# Minibinder substitutions against an actinomycete acyl carrier protein

The target is an acyl carrier protein from Actinomycetes.

Target sequence: MPPSEAVEPAPAAQANNEGDDVVDRPTARAIRSDLQSDLARVLYCDETDLSDDATFVELGLDSILGLEFLASINARYGIRENIDAVYEHPTLAQLTQYLAQRVSAQAGDR

Starting binder: PKELLESEEFREATLEMAAEDPEEAKKFIKEISKAVHEEGSEEAIELFLGMKKAVDDAIDAINN

Co-folded model of the target and the binder:
């Protein structure tokens, strides 16, 4: 039984979609936890008050505190996102997904 | 709010509040943030973020 087939071709159709989720699951989970902790610190609120689907504005984040939140993210992951990342992905769920992709791309490079 | 954030007396009082009653200091910081958001210049924003960091560091020092 040559193992060469198991190494390469099978990923085609379905695994590509599911593979992205599976490979990123531990990273996304860690990022979500990090963001929740950082945002709670920035806003001085309880982590349990931070719904995945509420917008940051609904949670009480203003443009000034948003700068602090962004700085925490950039420092933690060694990246240089601008504030547009927060506006374009205005919930914890959306920002987590974006950063998981962003961080995975950077890790693949090095 | 810039003139207030430049006041050494104000900064010292705020840091003292952080040491004595961290929850009150957090509420106070949030109120200052709103004032800076409404009328803050770029300089006021910088002063505010510096003060918030100092307050957060002071609170962390108590916990550790």
């Amino acid at each position: 039984m040559p193992p060469s087939e198991a190494v390469e071709p099978a990923p085609a159709a379905q695994a590509n979609n599911e593979g992205d989720d599976v490979v990123d699951r531990p990273t996304a989970r860690a990022i979500r936890s990090d963001l929740q902790s950082d945002l709670a610190r920035v806003l001085y609120c309880d982590e349990t008050d931070l719904s995945d689907d509420a917008t940051f504005v609904e949670l009480g984040l203003d443009s000034i505190l948003g700068l602090e939140f962004l700085a925490s993210i950039n420092a933690r992951y060694g990246i240089r996102e601008n504030i547009d990342a927060v506006y374009e992905h205005p919930t914890l769920a959306q920002l987590t997904q974006y950063l998981a992709q962003r961080v995975s791309a950077q890790a693949g490079d090095r | 709010p810039k003139e207030l954030l430049e006041s050494e007396e104000f900064r010292e009082a705020t840091l003292e509040m952080a040491a004595e009653d961290p929850e009150e200091a957090k509420k106070f910081i949030k109120e200052i943030s709103k004032a800076v958001h409404e009328e803050g210049s770029e300089e006021a924003i910088e002063l505010f973020l510096g003060m918030k960091k100092a307050v957060d560091d002071a609170i962390d020092a108590i916990n550790n």

All structures and binding outcomes here are computed predictions, and none comes from an assay.

## Binder helices 3 and 4 against target Y44 and I64

With V36->E and K52->E in place, predicted binding is far weaker than for the starting design, our running best. In that design, V36 on helix 3 rests on target I64, while K52 on helix 4 lies against target V42, Y44 and L65 and forms a salt bridge with target E68. The variant has no reliable pose, but one new carboxylate would probably meet a greasy surface and the other a like charge.

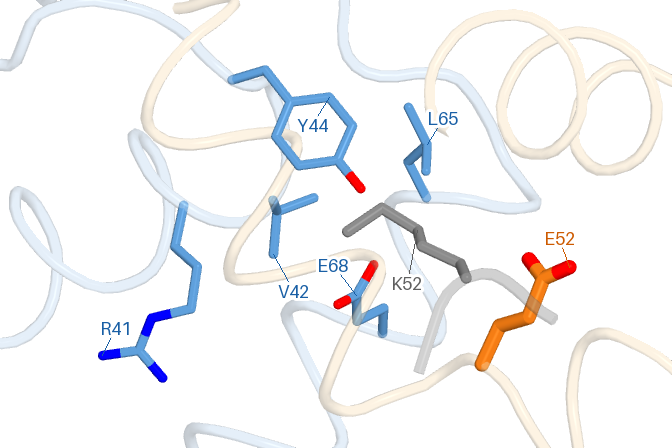
Binder K52->E, overlaid on the earlier pose near target R41, V42, Y44, L65 and E68, with the old side chain gray, the new one orange and target residues blue. Dashes in these pictures mark polar contacts in a single prediction; the text counts only contacts that most of the models share.

When you put K26->E and F48->V into the binder, predicted affinity falls steeply. K26 on helix 3 leans on target Y44, and F48 on helix 4 covers target I64 and L65. No dependable complex emerges. Valine may be too short to replace the ring, and glutamate offers less hydrocarbon than lysine.

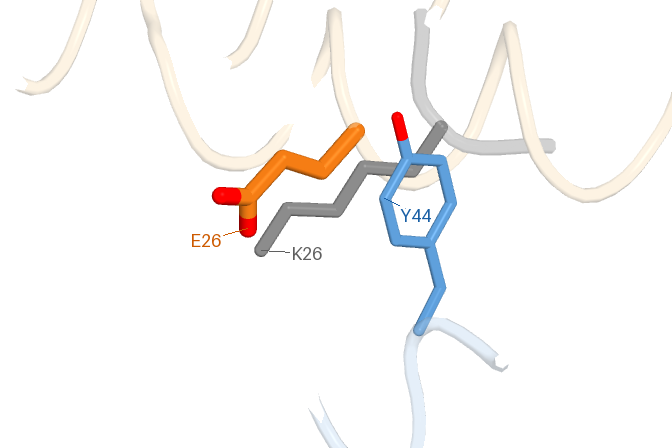
Binder K26->E beside target Y44.

Consider I29->F, S33->W, L49->I and K52->L, which together make predicted binding much worse. In the running best, I29 contacts target Y44, S33 hydrogen bonds to target D62, and L49 sits on target I64. The variant's placement is uncertain. Two large rings could crowd helix 3, and leucine cannot keep the salt bridge to target E68.

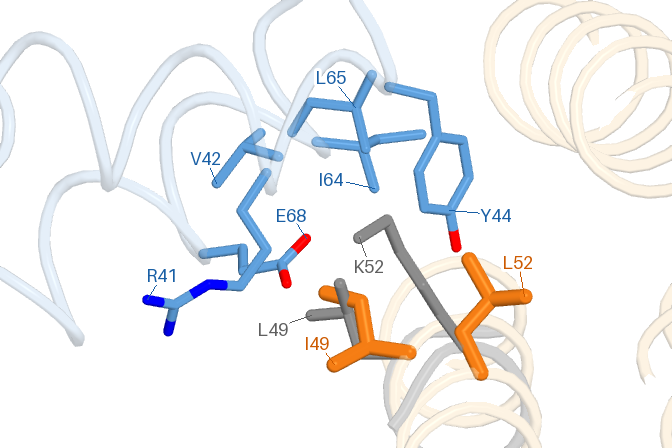
Binder K52->L and L49->I, overlaid on the earlier pose near target R41, V42, Y44, I64, L65 and E68.

Against the running best, the L49->A, K52->R variant loses on predicted affinity. Arginine keeps the bridge to target E68 and adds hydrogen bonds to target Y44 and the backbone of target R41 and V42. However, it no longer packs on target L65, and alanine gives up target I64. The extra polar contacts apparently do not pay for the lost nonpolar ones.

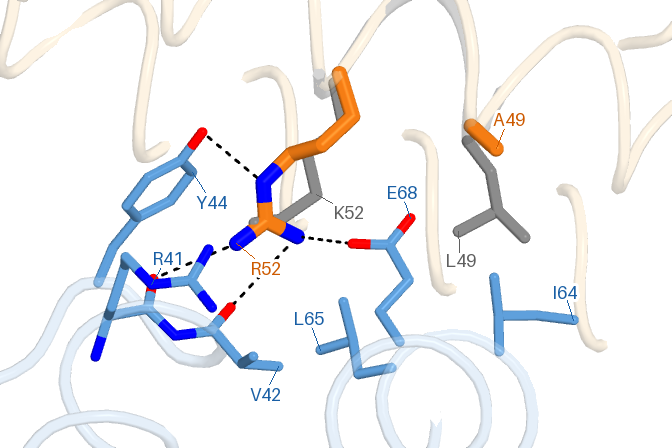
Binder K52->R and L49->A with target R41, V42, Y44, I64, L65 and E68.

## Helix 3 beside target D62 and S63

Variant H37->D, E38->L, G50->I gives a predicted affinity gain. D37 keeps histidine's hydrogen bond to target S63 and adds packing on target I64, while binder K30 picks up the backbone of target L43. Positions 38 and 50 make no lasting target contact, though replacing a glycine could steady helix 4. The credit can't be divided, and all three carry into the new running best.

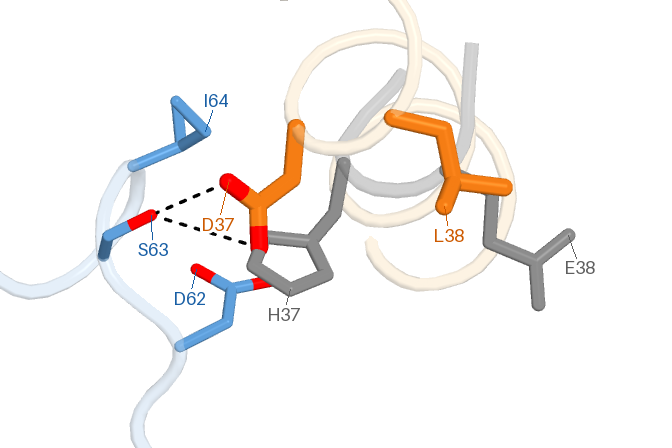
Binder H37->D and E38->L, shown with target D62, S63 and I64.

The predicted grip of the T14->I, F28->M, S33->H, I62->V variant tightens. Of these binder positions, only 33 steadily contacts the target. Histidine retains serine's hydrogen bond to target D62, and its ring also reaches target I64 and L65, which suits a spot where polar and nonpolar surfaces meet. Binder L49 gains target L67, while K30 loses its backbone bond and V36 eases off target I64. H33 is the likeliest contributor, but it isn't tested alone, and all four stay in the running best.

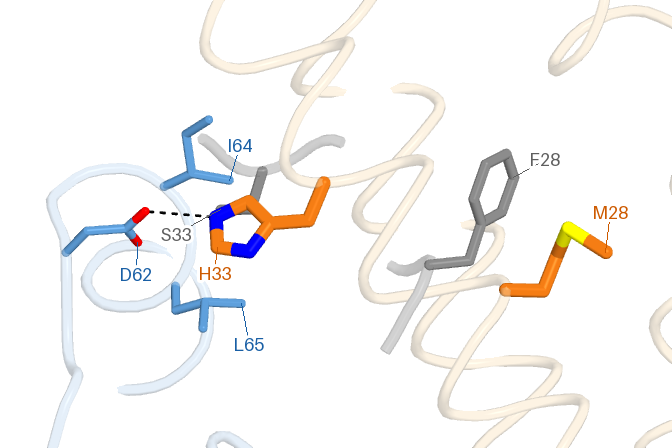
Binder S33->H and F28->M, shown with target D62, I64 and L65.

## The side chains around target Y44, I64 and L67

With I29->Q, K30->R and V36->I in place, binding is predicted to be far weaker than for the running best. I29 and K30 both rest on target Y44, whereas V36 now only grazes target I64. The variant finds no convincing pose. My guess is that a polar amide serves the tyrosine ring less well than isoleucine does.

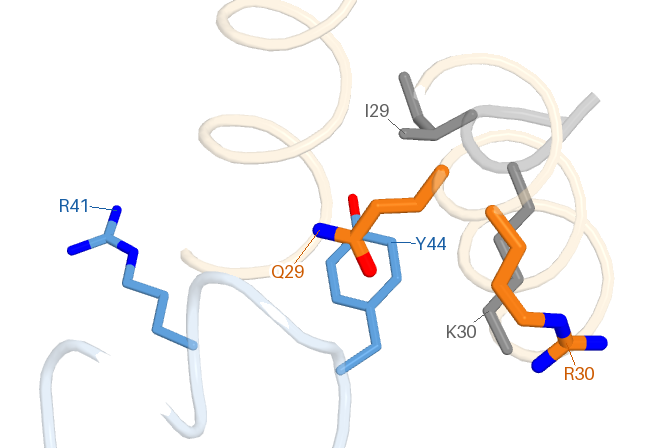
Binder K30->R and I29->Q, overlaid on the earlier pose near target R41 and Y44.

When you put K26->L, I29->D and L49->D into the binder, predicted affinity drops sharply. Positions 26 and 29 normally flank target Y44, and L49 covers target I64 and L67. There is no trustworthy structure to inspect, but burying two aspartates would mean stripping their water without supplying charged partners.

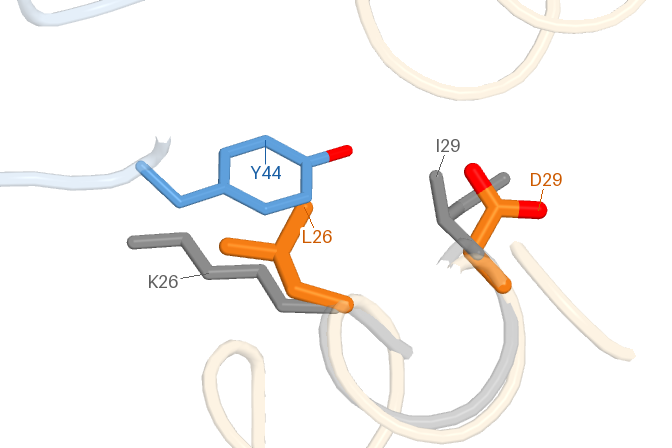
Binder I29->D and K26->L, overlaid on the earlier pose beside target Y44.

Consider F48->H with V55->L, which greatly worsens predicted binding. Phenylalanine packs against target I64, but histidine only brushes it, and binder L49 loses target L67. Position 55 on helix 4 makes only glancing contact with target Y44 either way. That suggests position 48 needs a large nonpolar side chain, in line with the earlier valine variant.

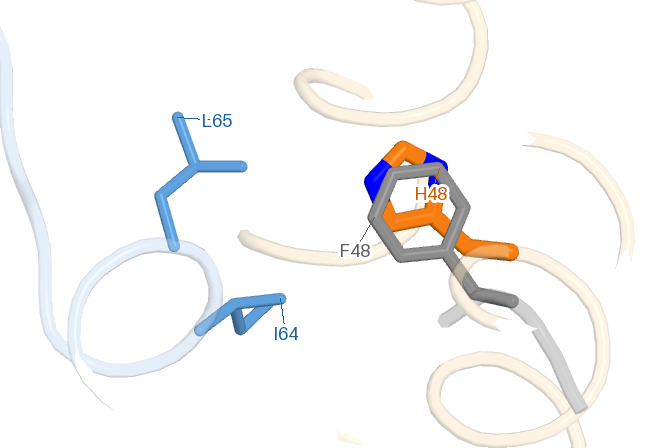
Binder F48->H with target I64 and L65.

## The charges at target R41, D62 and E68

Against the running best, the K30->R, D37->Q, K52->H, D60->N variant loses heavily on predicted affinity. R30 hydrogen bonds to the backbone of target Y44, and Q37 to target D62. Meanwhile, H52 reduces the salt bridge with target E68 to a hydrogen bond, and N60 gives up one with target R41. Binder D56 leaves target Y44 to pair with R41, which also has binder K53 close by. The lost charge pairs and reduced cover on the tyrosine may outweigh the new bonds.

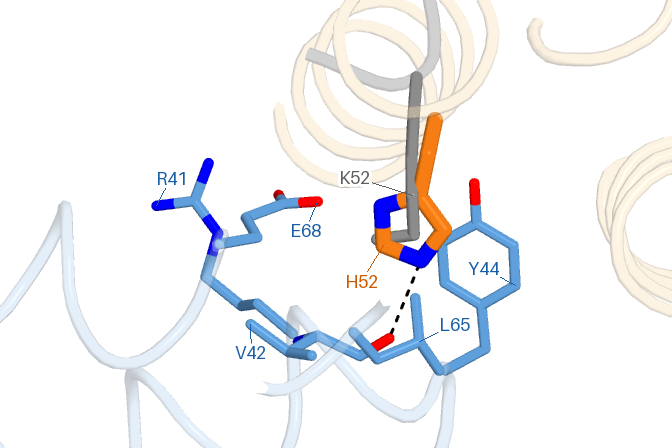
Binder K52->H with target R41, V42, Y44, L65 and E68.

Variant K26->V, I29->M, K52->Y, D60->Y gives a large predicted affinity loss. It alters three side chains that meet target Y44 and removes the charges that pair with target E68 and R41. Its pose is unresolved, so I can only suspect that these nonpolar and aromatic replacements miss both the shape and the charge pattern.

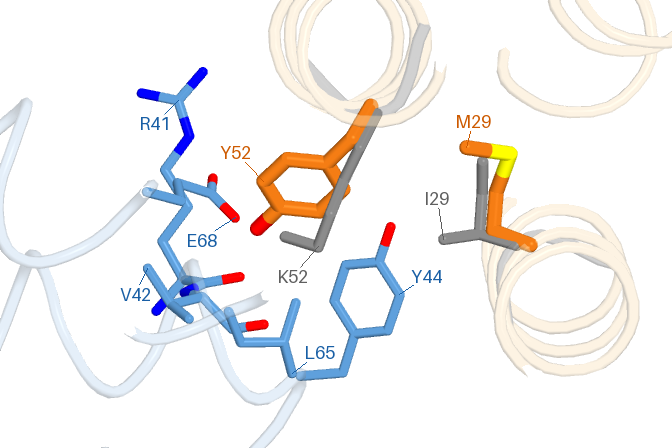
Binder K52->Y and I29->M, overlaid on the earlier pose near target R41, V42, Y44, L65 and E68.

The predicted grip of the D37->E, K52->L, D57->K variant loosens greatly. D37 already sits near the like charge of target D62, and glutamate keeps that charge. Leucine drops the polar contacts of K52, while lysine at 57 on helix 4 would put a positive charge where aspartate pairs with target R41. Any of these could contribute, and no firm pose is available to separate them.

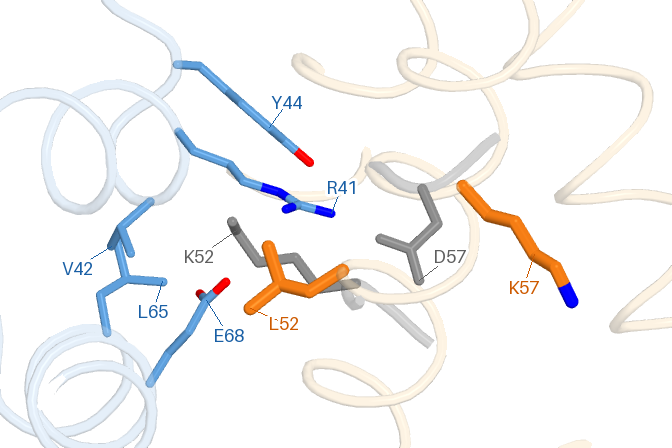
Binder K52->L and D57->K, overlaid on the earlier pose near target R41, V42, Y44, L65 and E68.

With D37->A and D57->V in place, predicted binding is stronger than for the running best. Alanine only skims target D62 and I64, but it removes the negative charge beside D62. V57 makes no lasting contact, and binder D56 takes up a salt bridge with target R41. Relieved repulsion is a plausible explanation, although the earlier variant carrying Q37 shows that a neutral residue here doesn't guarantee a gain. Both substitutions join the running best.

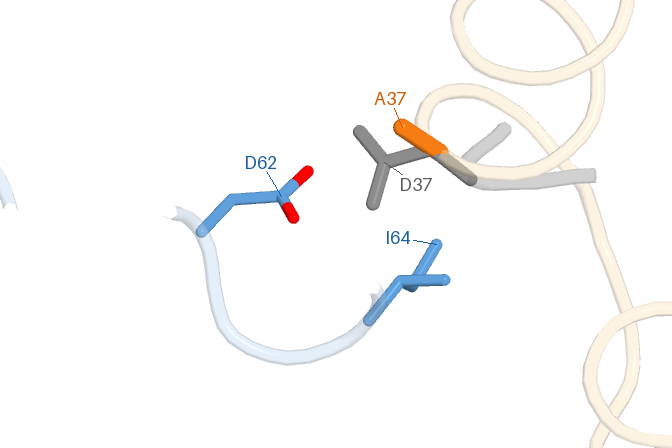
Binder D37->A with target D62 and I64.

## Binder positions 29 and 49 and their neighbors

When you put I29->L and L49->K into the binder, predicted affinity falls a long way. No reliable complex forms in the model. Lysine would bring a charge to the spot where L49 covers target I64 and L67, which looks like the larger disruption. Still, leucine branches differently from isoleucine and may fit target Y44 less well.

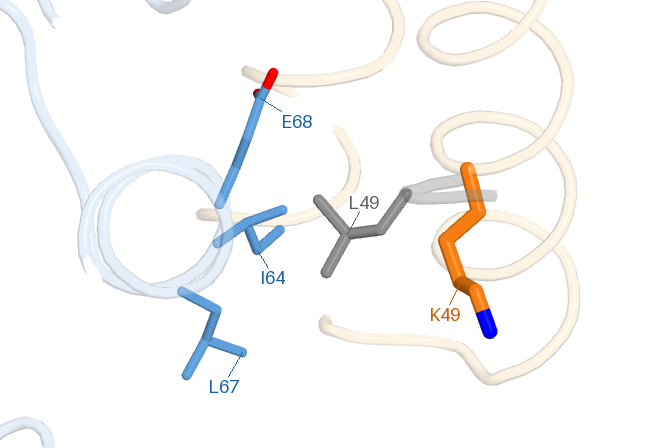
Binder L49->K, overlaid on the earlier pose near target I64, L67 and E68.

Consider K30->F, I45->L, L49->N and K52->V, which leave predicted binding much worse. K30 borders target Y44, and I45 on helix 4 joins L49 on target I64. The variant's position is again uncertain. Asparagine is probably too polar for that patch, and valine has neither the reach nor the charge to engage target E68.

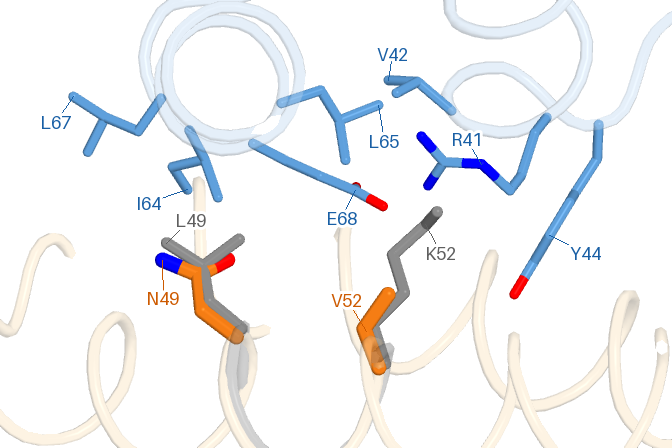
Binder K52->V and L49->N, overlaid on the earlier pose near target R41, V42, Y44, I64, L65, L67 and E68.

Against the running best, the I29->F, H33->K variant loses badly on predicted affinity. K33 looks attractive, since it forms a salt bridge with target D62 and still packs on target I64 and L65. Yet F29 scarcely reaches target Y44 despite its size, and binder F48 loses target L65. As with the arginine variant at 52, added polar contacts seem unable to make up for poorer packing.

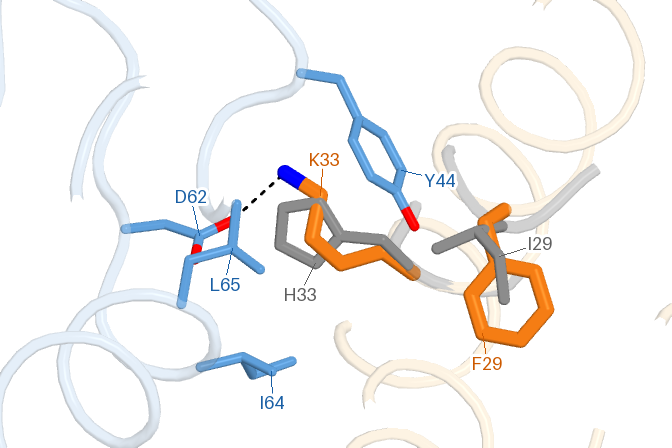
Binder H33->K and I29->F with target Y44, D62, I64 and L65.

Variant I29->L, L49->K, I50->K, I59->Y gives a large predicted affinity loss. It repeats the earlier pair facing target Y44, I64 and L67, and adds two helix 4 substitutions at positions without steady target contact. The pose remains unreliable, with no sign that the additions rescue the pair.

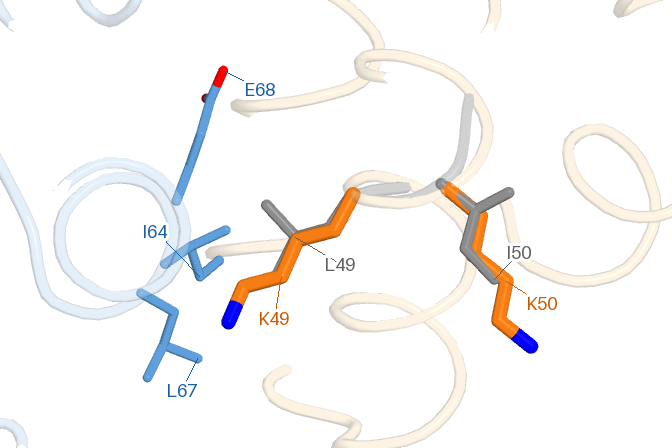
Binder L49->K and I50->K, overlaid on the earlier pose near target I64, L67 and E68.

## The whole interface

The best design overall is the D37->A, D57->V variant, which has a confidently modelled interface and far better predicted binding than the start. Relative to the starting binder, it carries T14->I, F28->M, S33->H, H37->A, E38->L, G50->I, D57->V and I62->V.

Final binder: PKELLESEEFREAILEMAAEDPEEAKKMIKEIHKAVALEGSEEAIELFLIMKKAVDVAIDAVNN

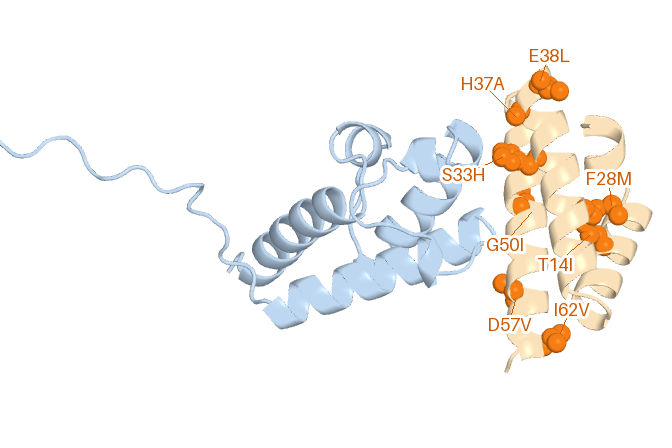
The final complex, with the target pale blue, the binder pale orange and side chains that differ from the start as orange spheres.

Every variant changes several residues, so the preferences at single positions are inferences. On target I64, L65 and L67, the predictions favor nonpolar cover from binder I45, F48 and L49. Around target Y44, they favor isoleucine at 29 together with the long lysine side chains at 26 and 30.

At 52 they favor lysine, whose hydrocarbon stem lies on target Y44 and L65 while its tip pairs with target E68. Binder D56 complements it by engaging target Y44 and R41. Near target D62, the favored combination is a hydrogen bond plus ring packing from H33, with a small neutral residue at 37.

The predictions argue against shrinking positions 48 and 49 or making them polar, and against replacing I29 or K52, since every variant that does so fares worse. Above all, they disfavor trading nonpolar packing for extra hydrogen bonds or salt bridges.